The site on the dinitrogenase iron-molybdenum cofactor biosynthesis domain-containing protein posed a mixed chemical problem. Its strands and a neighbouring helix placed hydrophobic side chains, which favor burial, beside glutamates and lysines, which need water or polar partners. Variants of an antibody Fv were compared against this surface. All structures and binding outcomes were computed, and none was measured.

Target sequence: MKIACVVDEENVLAPLQFGSTIFLIDSETKQIEEYENPGFGSMHGGREMAMAAILSLKPDIFIVTPNSLCPGSYSMSLGNVKYAVMDEVNISDVIKNIDKIEKSAVSELEPIMYRE

Starting Fv: VH: EVQLVESGGGLVQPGGSLRLSCAASGFKFIIHTMNWVRQAPGKGLEWVGEIKGELQDYTTHYAESVKGRFTISRDDSKNSLYLQMNSLKTEDTAVYYCARLPSRHYGPYRRSGDDSPWGQGTTVTVSS VL: DIVMTQTPLSLSVTPGQPASISCKSSQSLLASDGKTLLNWVLQKPGQSPQRLIYEASNRYSGVPDRFSGSGSGTDFTLKISRVEAEDVGVYYCMQHLSPPTFGQGTKLEIK

Co-folded model of the target and the binder:
């Protein structure tokens, strides 16, 4: 499976508009890649820009942190990825828990996860 | 702003030991496979070995010429790469570079300038 | 291990003239994802190696457009359309499909 997430400069999971880096983890090939987040530091539409970049990588799972999604970015991703909800932990904790992330992924989120 | 800085080189007698360090900055060290490459005086580049990231359980691979004598390790919390060299031979005399191999990319937002950086090197001399 | 063979091992070029360096691998460098895992690096006199080309044909940022890479499978070429004095050094091809290996190097000199 391919798992996408956004991290800050400290490699901590961050909301779509507040992390400078997108990681793409391939759990089958054991590869991880980094990409610039075009939504980082944007005054307008940062979360939608970040989500567009993430979707272009064709992930199976997106890791959702608190305050990461808005209605727009959720609408873009719905039906295209599954969601794994996590606290803002370090990427090392994501790596250690890949099996749990894959098993916990859901097709839809509660409305509280994509509020403005 | 990507930097790799090697240190720990010096003069050592055959059979001796030496530990090299490489300090990394300006990139996401934790996700990358890191490499040691050496160059004997007047010779070409020779790959020494690699250490993978946490996702690959820090797996190491070595060139046949150093297998069993050299050990690569890393400390992701310090963005540091290490080479422990034991049972040194005169043919191990070289400039030692730390380097990052090119990664594959799948999309248009790949970070520019962060593939395959090389350090400045540190000199190891093994002689009597 | 994959053997990388460079030709020529030495090249002397008049400034402004083209140069061409060949690299052959003992087996295909095509990965399962369709990428060709061949790099070119330059080592200028007294300096550490510097990156030039990745995935056979792509220039790294800051590399002049007079440098071009081509080839596939086992046969690769680095071309310099107009050699300049700053291009002096040793050029290496390198593969990273398996444990990395380098060609012998091609020394470029100005005539």
């Amino acid at each position: 499976m391919k798992i996408a997430c956004v991290v800050d400069e400290e490699n901590v999971l961050a909301p779509l508009q507040f992390g400078s880096t997108i990681f793409l983890i391939d759990s089958e090939t054991k590869q991880i890649e980094e990409y610039e987040n075009p939504g980082f530091g944007s005054m307008h539409g940062g979360r939608e820009m970040a989500m567009a970049a993430i979707l272009s990588l064709k992930p199976d799972i997106f890791i959702v942190t608190p305050n990461s999604l808005c209605p727009g970015s959720y609408s873009m991703s719905l039906g295209n990825v599954k969601y794994a909800v996590m606290d803002e932990v370090n990427i090392s904790d994501v790596i250690k828990n890949i099996d749990k992330i894959e098993k916990s992924a859901v097709s839809e989120l509660e409305p509280i996860m994509y509020r403005e | 702003e990507v930097q790799l800085v090697e240190s720990g080189g010096g003069l050592v007698q055959p059979g001796g030991s030496l530990r090299l360090s490489c300090a990394a900055s300006g990139f996401k060290f934790i996700i990358h496979t890191m490499n040691w490459v050496r160059q004997a005086p007047g010779k070409g580049l020779e790959w020494v070995g690699e250490i993978k990231g946490e996702l690959q359980d820090y797996t190491t691979h070595y060139a046949e010429s150093v297998k069993g004598r050299f050990t690569i390790s890393r400390d992701d919390s310090k963005n540091s790469l290490y080479l422990q060299m034991n049972s040194l031979k005169t043919e191990d005399t070289a400039v030692y570079y730390c380097a990052r191999l090119p990664s594959r990319h799948y999309g248009p937002y790949r970070r520019s300038g962060d593939d395959s950086p090389w350090g400045q090197g540190t000199t190891v001399t093994v002689s009597s | 291990d994959i053997v990388m063979t460079q030709t020529p091992l030495s090249l002397s070029v008049t400034p402004g003239q083209p140069a061409s360096i060949s690299c052959k691998s003992s087996q295909s460098l095509l990965a399962s994802d369709g990428k060709t895992l061949l790099n070119w690096v330059l080592q200028k006199p007294g300096q550490s190696p510097q990156r030039l080309i990745y995935e056979a044909s792509n220039r790294y940022s800051g590399v002049p457009d007079r440098f071009s890479g081509s080839g596939s499978g086992t046969d690769f070429t680095l071309k310099i359309s107009r050699v300049e004095a700053e291009d002096v050094g040793v050029y290496y091809c390198m593969q990273h499909l398996s444990p990395p290996t380098f060609g012998q190097g091609t020394k470029l000199e100005i005539k």

Residues were numbered sequentially along each chain, without an antibody numbering scheme. The starting Fv served as the first running best.

The predicted affinity of the heavy-chain Q56R and Y106F variant came out far behind the running best. Heavy-chain Q56 had lain against target K30 and hydrogen-bonded to its backbone, while heavy-chain Y106 had only grazed target Q31, E33 and Y35. The variant could not be placed reliably. An arginine beside a lysine may have been repelled, but the two mutations were not separated.

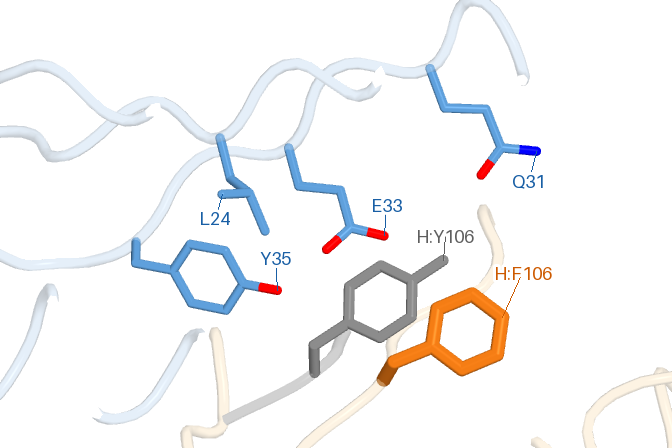
Heavy-chain Y106F is laid onto the earlier pose, with the old side chain gray, the new one orange, and target L24, Q31, E33 and Y35 blue. In every panel, a dashed line is a polar contact in that particular model; the text goes by what most predictions agree on, which may be fewer bonds.

What heavy-chain K28A did to predicted binding was reduce it. The lysine had hydrogen-bonded to target N11 and the D8 backbone, and rested against target N11, T21, F23 and E34. No dependable complex emerged with alanine, whose methyl group presumably supplied neither the reach nor the hydrogen bonds.

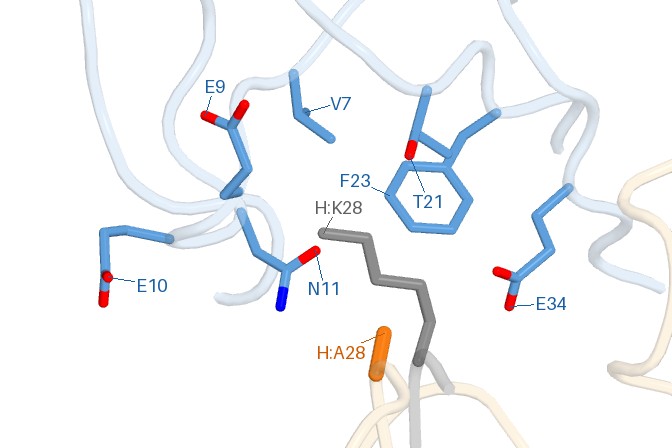
Heavy-chain K28A is shown near target N11, T21, F23 and E34.

The heavy-chain I31L variant was predicted to bind far worse. The isoleucine had sat against target F23, I32 and E34, whereas the variant's binding mode was uncertain. Leucine has the same size and similar hydrophobicity but branches one carbon farther out, suggesting that shape mattered here.

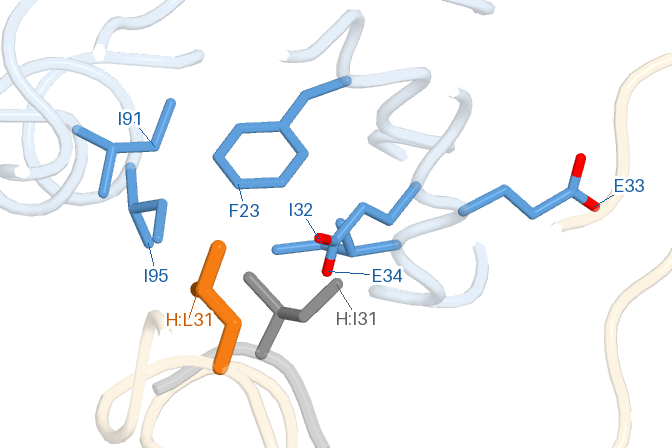
Heavy-chain I31L is shown with target F23, I32, E34, I91 and I95.

When the binder took on heavy-chain I30N and R111K, the result was a large predicted loss of binding, with no trustworthy pose. Heavy-chain I30 had contacted target I91. Heavy-chain R111 had hydrogen-bonded to target T21 and the S20 backbone, lain along E34 and E36, and formed a salt bridge with E34. Asparagine is a poor hydrophobic partner and lysine offers fewer hydrogen bonds than arginine, so either mutation could have contributed.

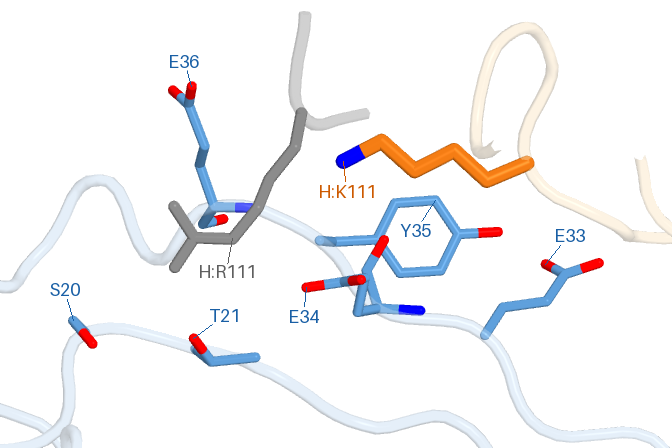
Heavy-chain R111K is laid onto the earlier pose beside target S20, T21, E34 and E36.

Heavy-chain I31W was expected to lower affinity sharply. The contacts of isoleucine with target F23, I32 and E34 gave way to an unresolved interface. The rigid indole was probably difficult to fit where a compact branched side chain had been.

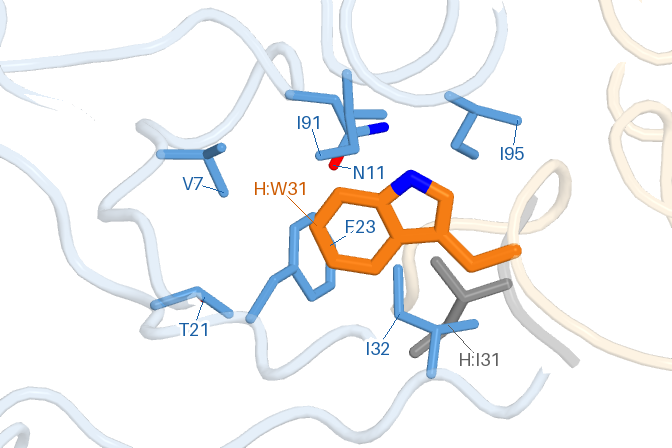
Heavy-chain I31W is superimposed on the earlier pose among target V7, F23, I32 and I91.

Set against the running best, the computed affinity of heavy-chain I31Y fell far behind. Tyrosine could in principle have paired with the ring of target F23, but no convincing arrangement was found. Its flat ring and polar hydroxyl apparently made a poor substitute for isoleucine.

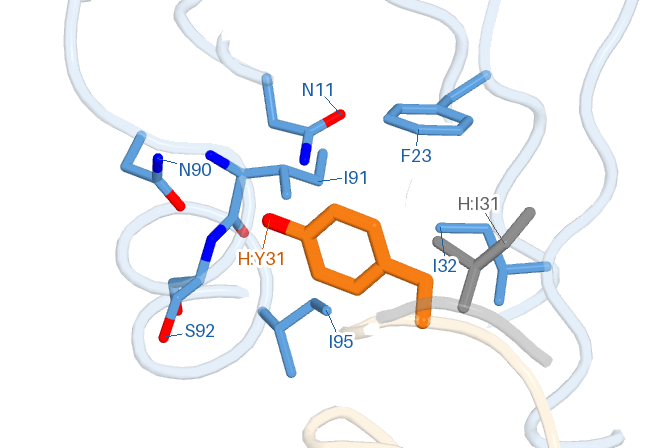
Heavy-chain I31Y is laid onto the earlier pose near target F23, I32, I91 and S92.

The effect of heavy-chain I31M on modelled binding was to reduce it greatly, leaving the Fv's placement in doubt. Methionine is hydrophobic but unbranched and flexible, so hydrophobicity alone seemed insufficient beside target F23 and I32.

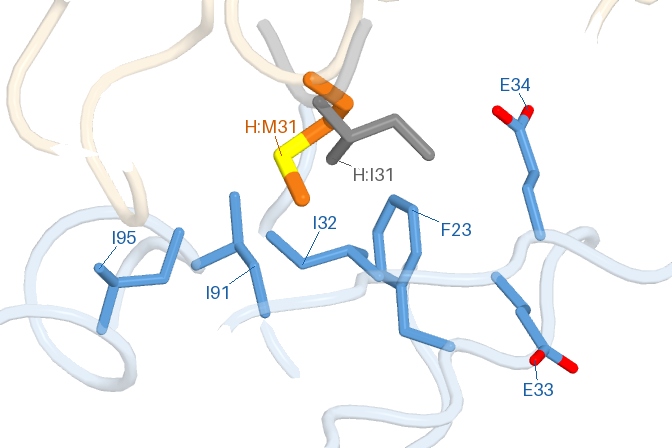
Heavy-chain I31M is shown beside target F23, I32, E34 and I95.

For heavy-chain L55A, the prediction was much weaker binding. The leucine had spanned target I25, K30, Q31 and I32 in the strands and I95 in the helix. The variant had no reliable geometry, but alanine was probably too short to cover this largely hydrophobic patch.

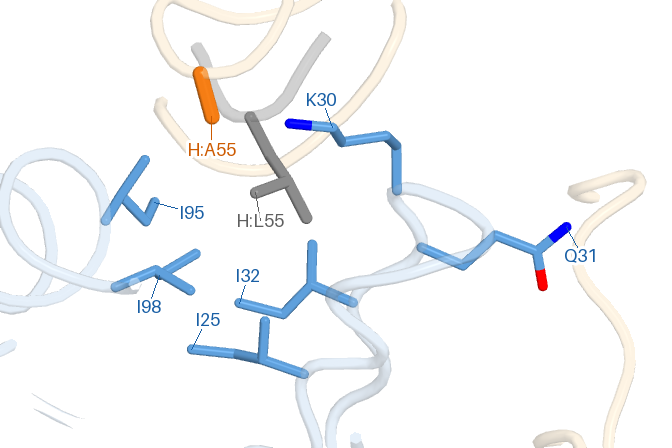
Heavy-chain L55A is overlaid on the earlier pose with target I25, K30, I32 and I95.

With heavy-chain I31K, the result was a large loss of predicted binding and no credible complex. Lysine might have reached target E34, but it also brought a charge toward target F23 and I32. Like leucine, tryptophan, tyrosine and methionine, it lacked the β-branch of isoleucine, a plausible common cause of these losses.

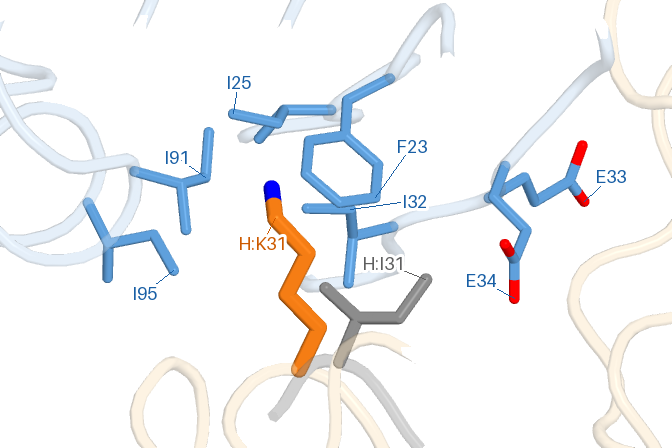
Heavy-chain I31K is laid onto the earlier pose near target F23, I32, E33 and E34.

Heavy-chain Y106V and Y109H together were expected to raise affinity, and this variant became the running best. At heavy-chain position 106, glancing contact with target Q31, E33 and Y35 became equally light contact with Q31 and I32. Heavy-chain Y109 had shared a backbone hydrogen bond with target E36 and leaned on P38 and A53, whereas the histidine had no consistent partner. These contacts did not explain the gain, and neither mutation could be credited alone.

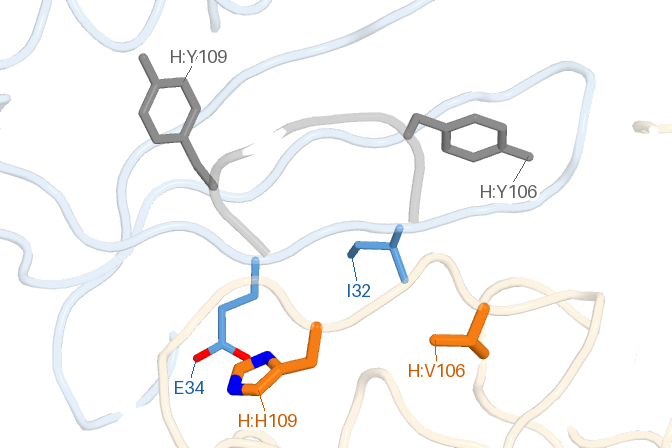
Heavy-chain Y109H and Y106V are shown near target I32 and E34, with the old binder laid onto the new pose.

The predicted affinity of the heavy-chain G107I variant came out far ahead, and the mutation was carried forward. Glycine had scarcely reached target Q31 and E33. Isoleucine lay against both and formed backbone-to-backbone hydrogen bonds with target I32 and E34. Heavy-chain H109 also gained packing and a hydrogen bond with target E33, plus a backbone hydrogen bond with E34, while heavy-chain L55 lost contact with target Q31. Because β-branched residues favor an extended backbone, replacing the flexible glycine probably helped CDR-H3 pair with the target strand.

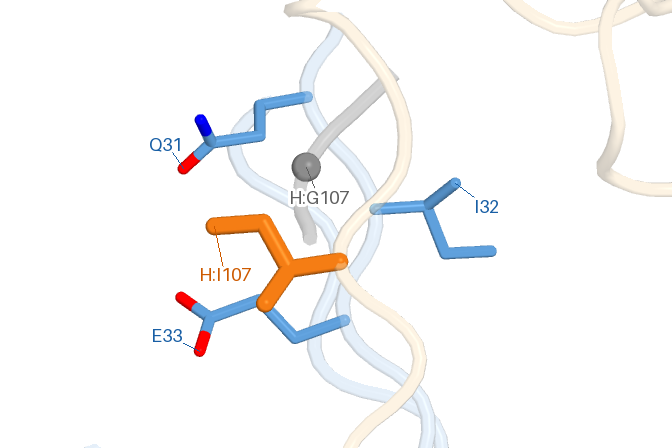
Heavy-chain G107I is shown against target Q31, I32 and E33.

What heavy-chain R110K did to predicted binding was essentially nothing, and arginine was retained. Both residues hydrogen-bonded to target T21 and lay along E34 and E36, but lysine gave up the salt bridge with target E34 and added contact with Y35. Target E34 also gained contact with heavy-chain P108 and lost it with heavy-chain K28. The exchanges appeared to balance, with either long, positive side chain suiting this acidic stretch.

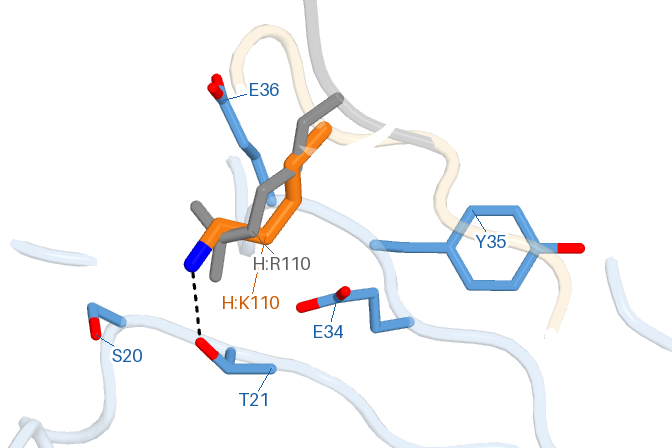
Heavy-chain R110K is shown with target T21, E34, Y35 and E36.

The heavy-chain I30Y and H105Y variant was computed to bind far worse than the running best, and its orientation could not be established. Heavy-chain I30 had contacted target I91, and heavy-chain H105 had paired its backbone with that of target I32. A bulkier side chain could have disturbed either contact, and the individual effects remained unknown.

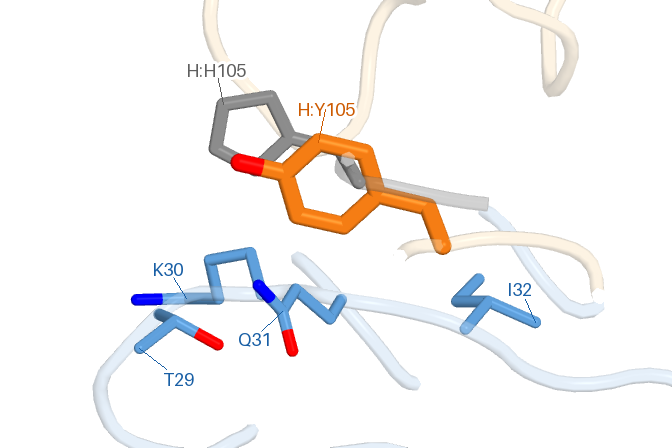
Heavy-chain H105Y is shown beside target T29, K30, Q31 and I32.

When the binder took on heavy-chain L55I, the result was a predicted loss of binding. Isoleucine kept the contacts with target I25, K30 and I95 but lost the one with I32. Taken with the alanine variant, this suggested that the patch needed both the bulk of leucine and its more distant branch point.

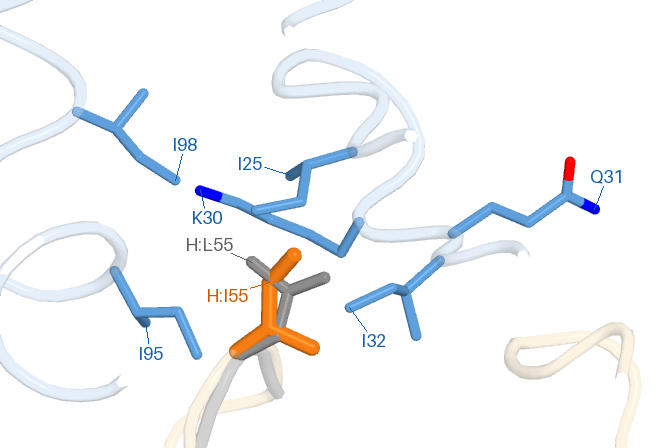
Heavy-chain L55I is shown among target I25, K30, I32 and I95.

Heavy-chain E54H and P108H were expected to lower affinity greatly, and gave no well-defined complex. Heavy-chain E54 had hydrogen-bonded to target S92, rested on S92 and I95, and formed a salt bridge with K96. Heavy-chain P108 had only brushed target E34. Removing the negative charge facing the helix was a plausible cause, although the second histidine may also have interfered.

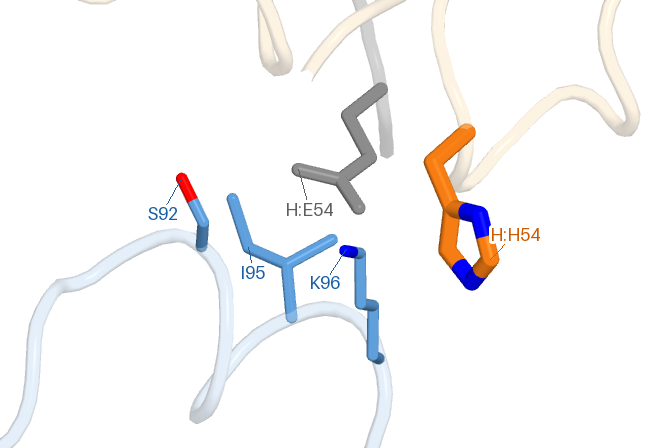
Heavy-chain E54H is shown with target S92, I95 and K96.

The modelled affinity of the heavy-chain R104W variant came out about even with the running best, which stayed unchanged. A hydrogen bond from this residue's backbone to target Q31 persisted, and tryptophan added contact with target T29. Heavy-chain H105 gained contact with target K30, while heavy-chain H109 stopped packing against target E33. The tolerance was consistent with a position that engaged mainly through its backbone.

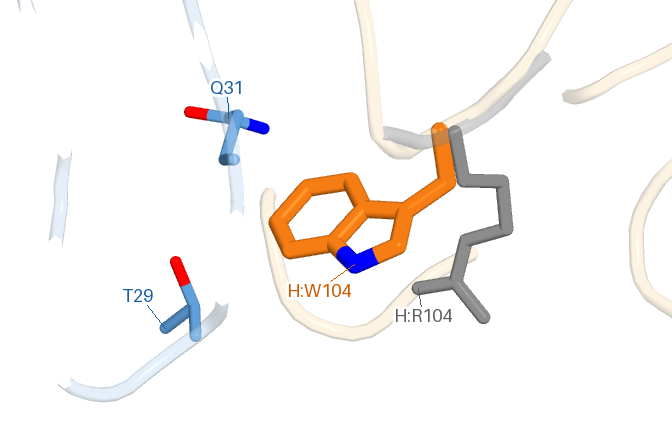
Heavy-chain R104W is shown near target T29 and Q31.

The effect of heavy-chain P108V on predicted binding was to improve it greatly, making this variant the running best. Valine, like proline, only skimmed target E34, and heavy-chain I31 lost its contact with that residue, so the contacts did not account for the gain. Valine may have suited an extended CDR-H3 better than proline, whose ring restricts the backbone.

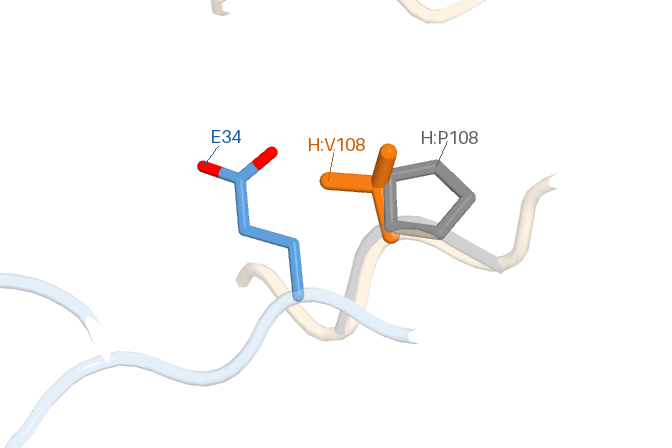
Heavy-chain P108V is shown beside target E34.

The best design overall carried heavy-chain Y106V, G107I, P108V and Y109H, with the light-chain sequence unchanged. It had a confidently modelled interface and was predicted to bind far better than the starting Fv.

Final Fv: VH: EVQLVESGGGLVQPGGSLRLSCAASGFKFIIHTMNWVRQAPGKGLEWVGEIKGELQDYTTHYAESVKGRFTISRDDSKNSLYLQMNSLKTEDTAVYYCARLPSRHVIVHRRSGDDSPWGQGTTVTVSS VL: DIVMTQTPLSLSVTPGQPASISCKSSQSLLASDGKTLLNWVLQKPGQSPQRLIYEASNRYSGVPDRFSGSGSGTDFTLKISRVEAEDVGVYYCMQHLSPPTFGQGTKLEIK

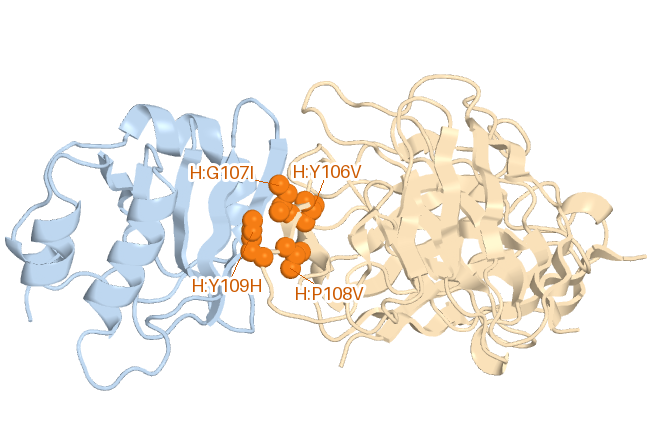
The final complex is shown with the target pale blue, the binder pale orange, and the side chains that differ from the start as orange spheres.

Taken together, the predictions favored a heavy-chain interface in which CDR-H3 ran along a target strand. Heavy-chain H105, I107 and H109 made the backbone pairing with target I32 and E34, and the best design had β-branched residues at heavy-chain positions 106 to 108. Heavy-chain H109 also hydrogen-bonded to target E33 and Y35. Complementary charges flanked this pairing: heavy-chain R110 met target E34 and E36, heavy-chain R111 met target E36, and heavy-chain E54 met target K96. Lysine was tolerated at heavy-chain position 110, as was tryptophan at 104.

In the other loops, the predictions favored a long hydrogen-bond donor at heavy-chain K28 and closely fitted aliphatic side chains, with heavy-chain I31 on target F23 and I32, and heavy-chain L55 between target I25, I32 and I95. Heavy-chain I30 covered target I91, although it, like heavy-chain E54 and R111, was changed only in paired mutations and its importance was less certain. The predictions argued against shortening heavy-chain K28 or L55, placing aromatic, flexible or charged residues at heavy-chain position 31, and leaving glycine at 107 or proline at 108. Even exchanging leucine and isoleucine at heavy-chain positions 31 or 55 lowered predicted binding.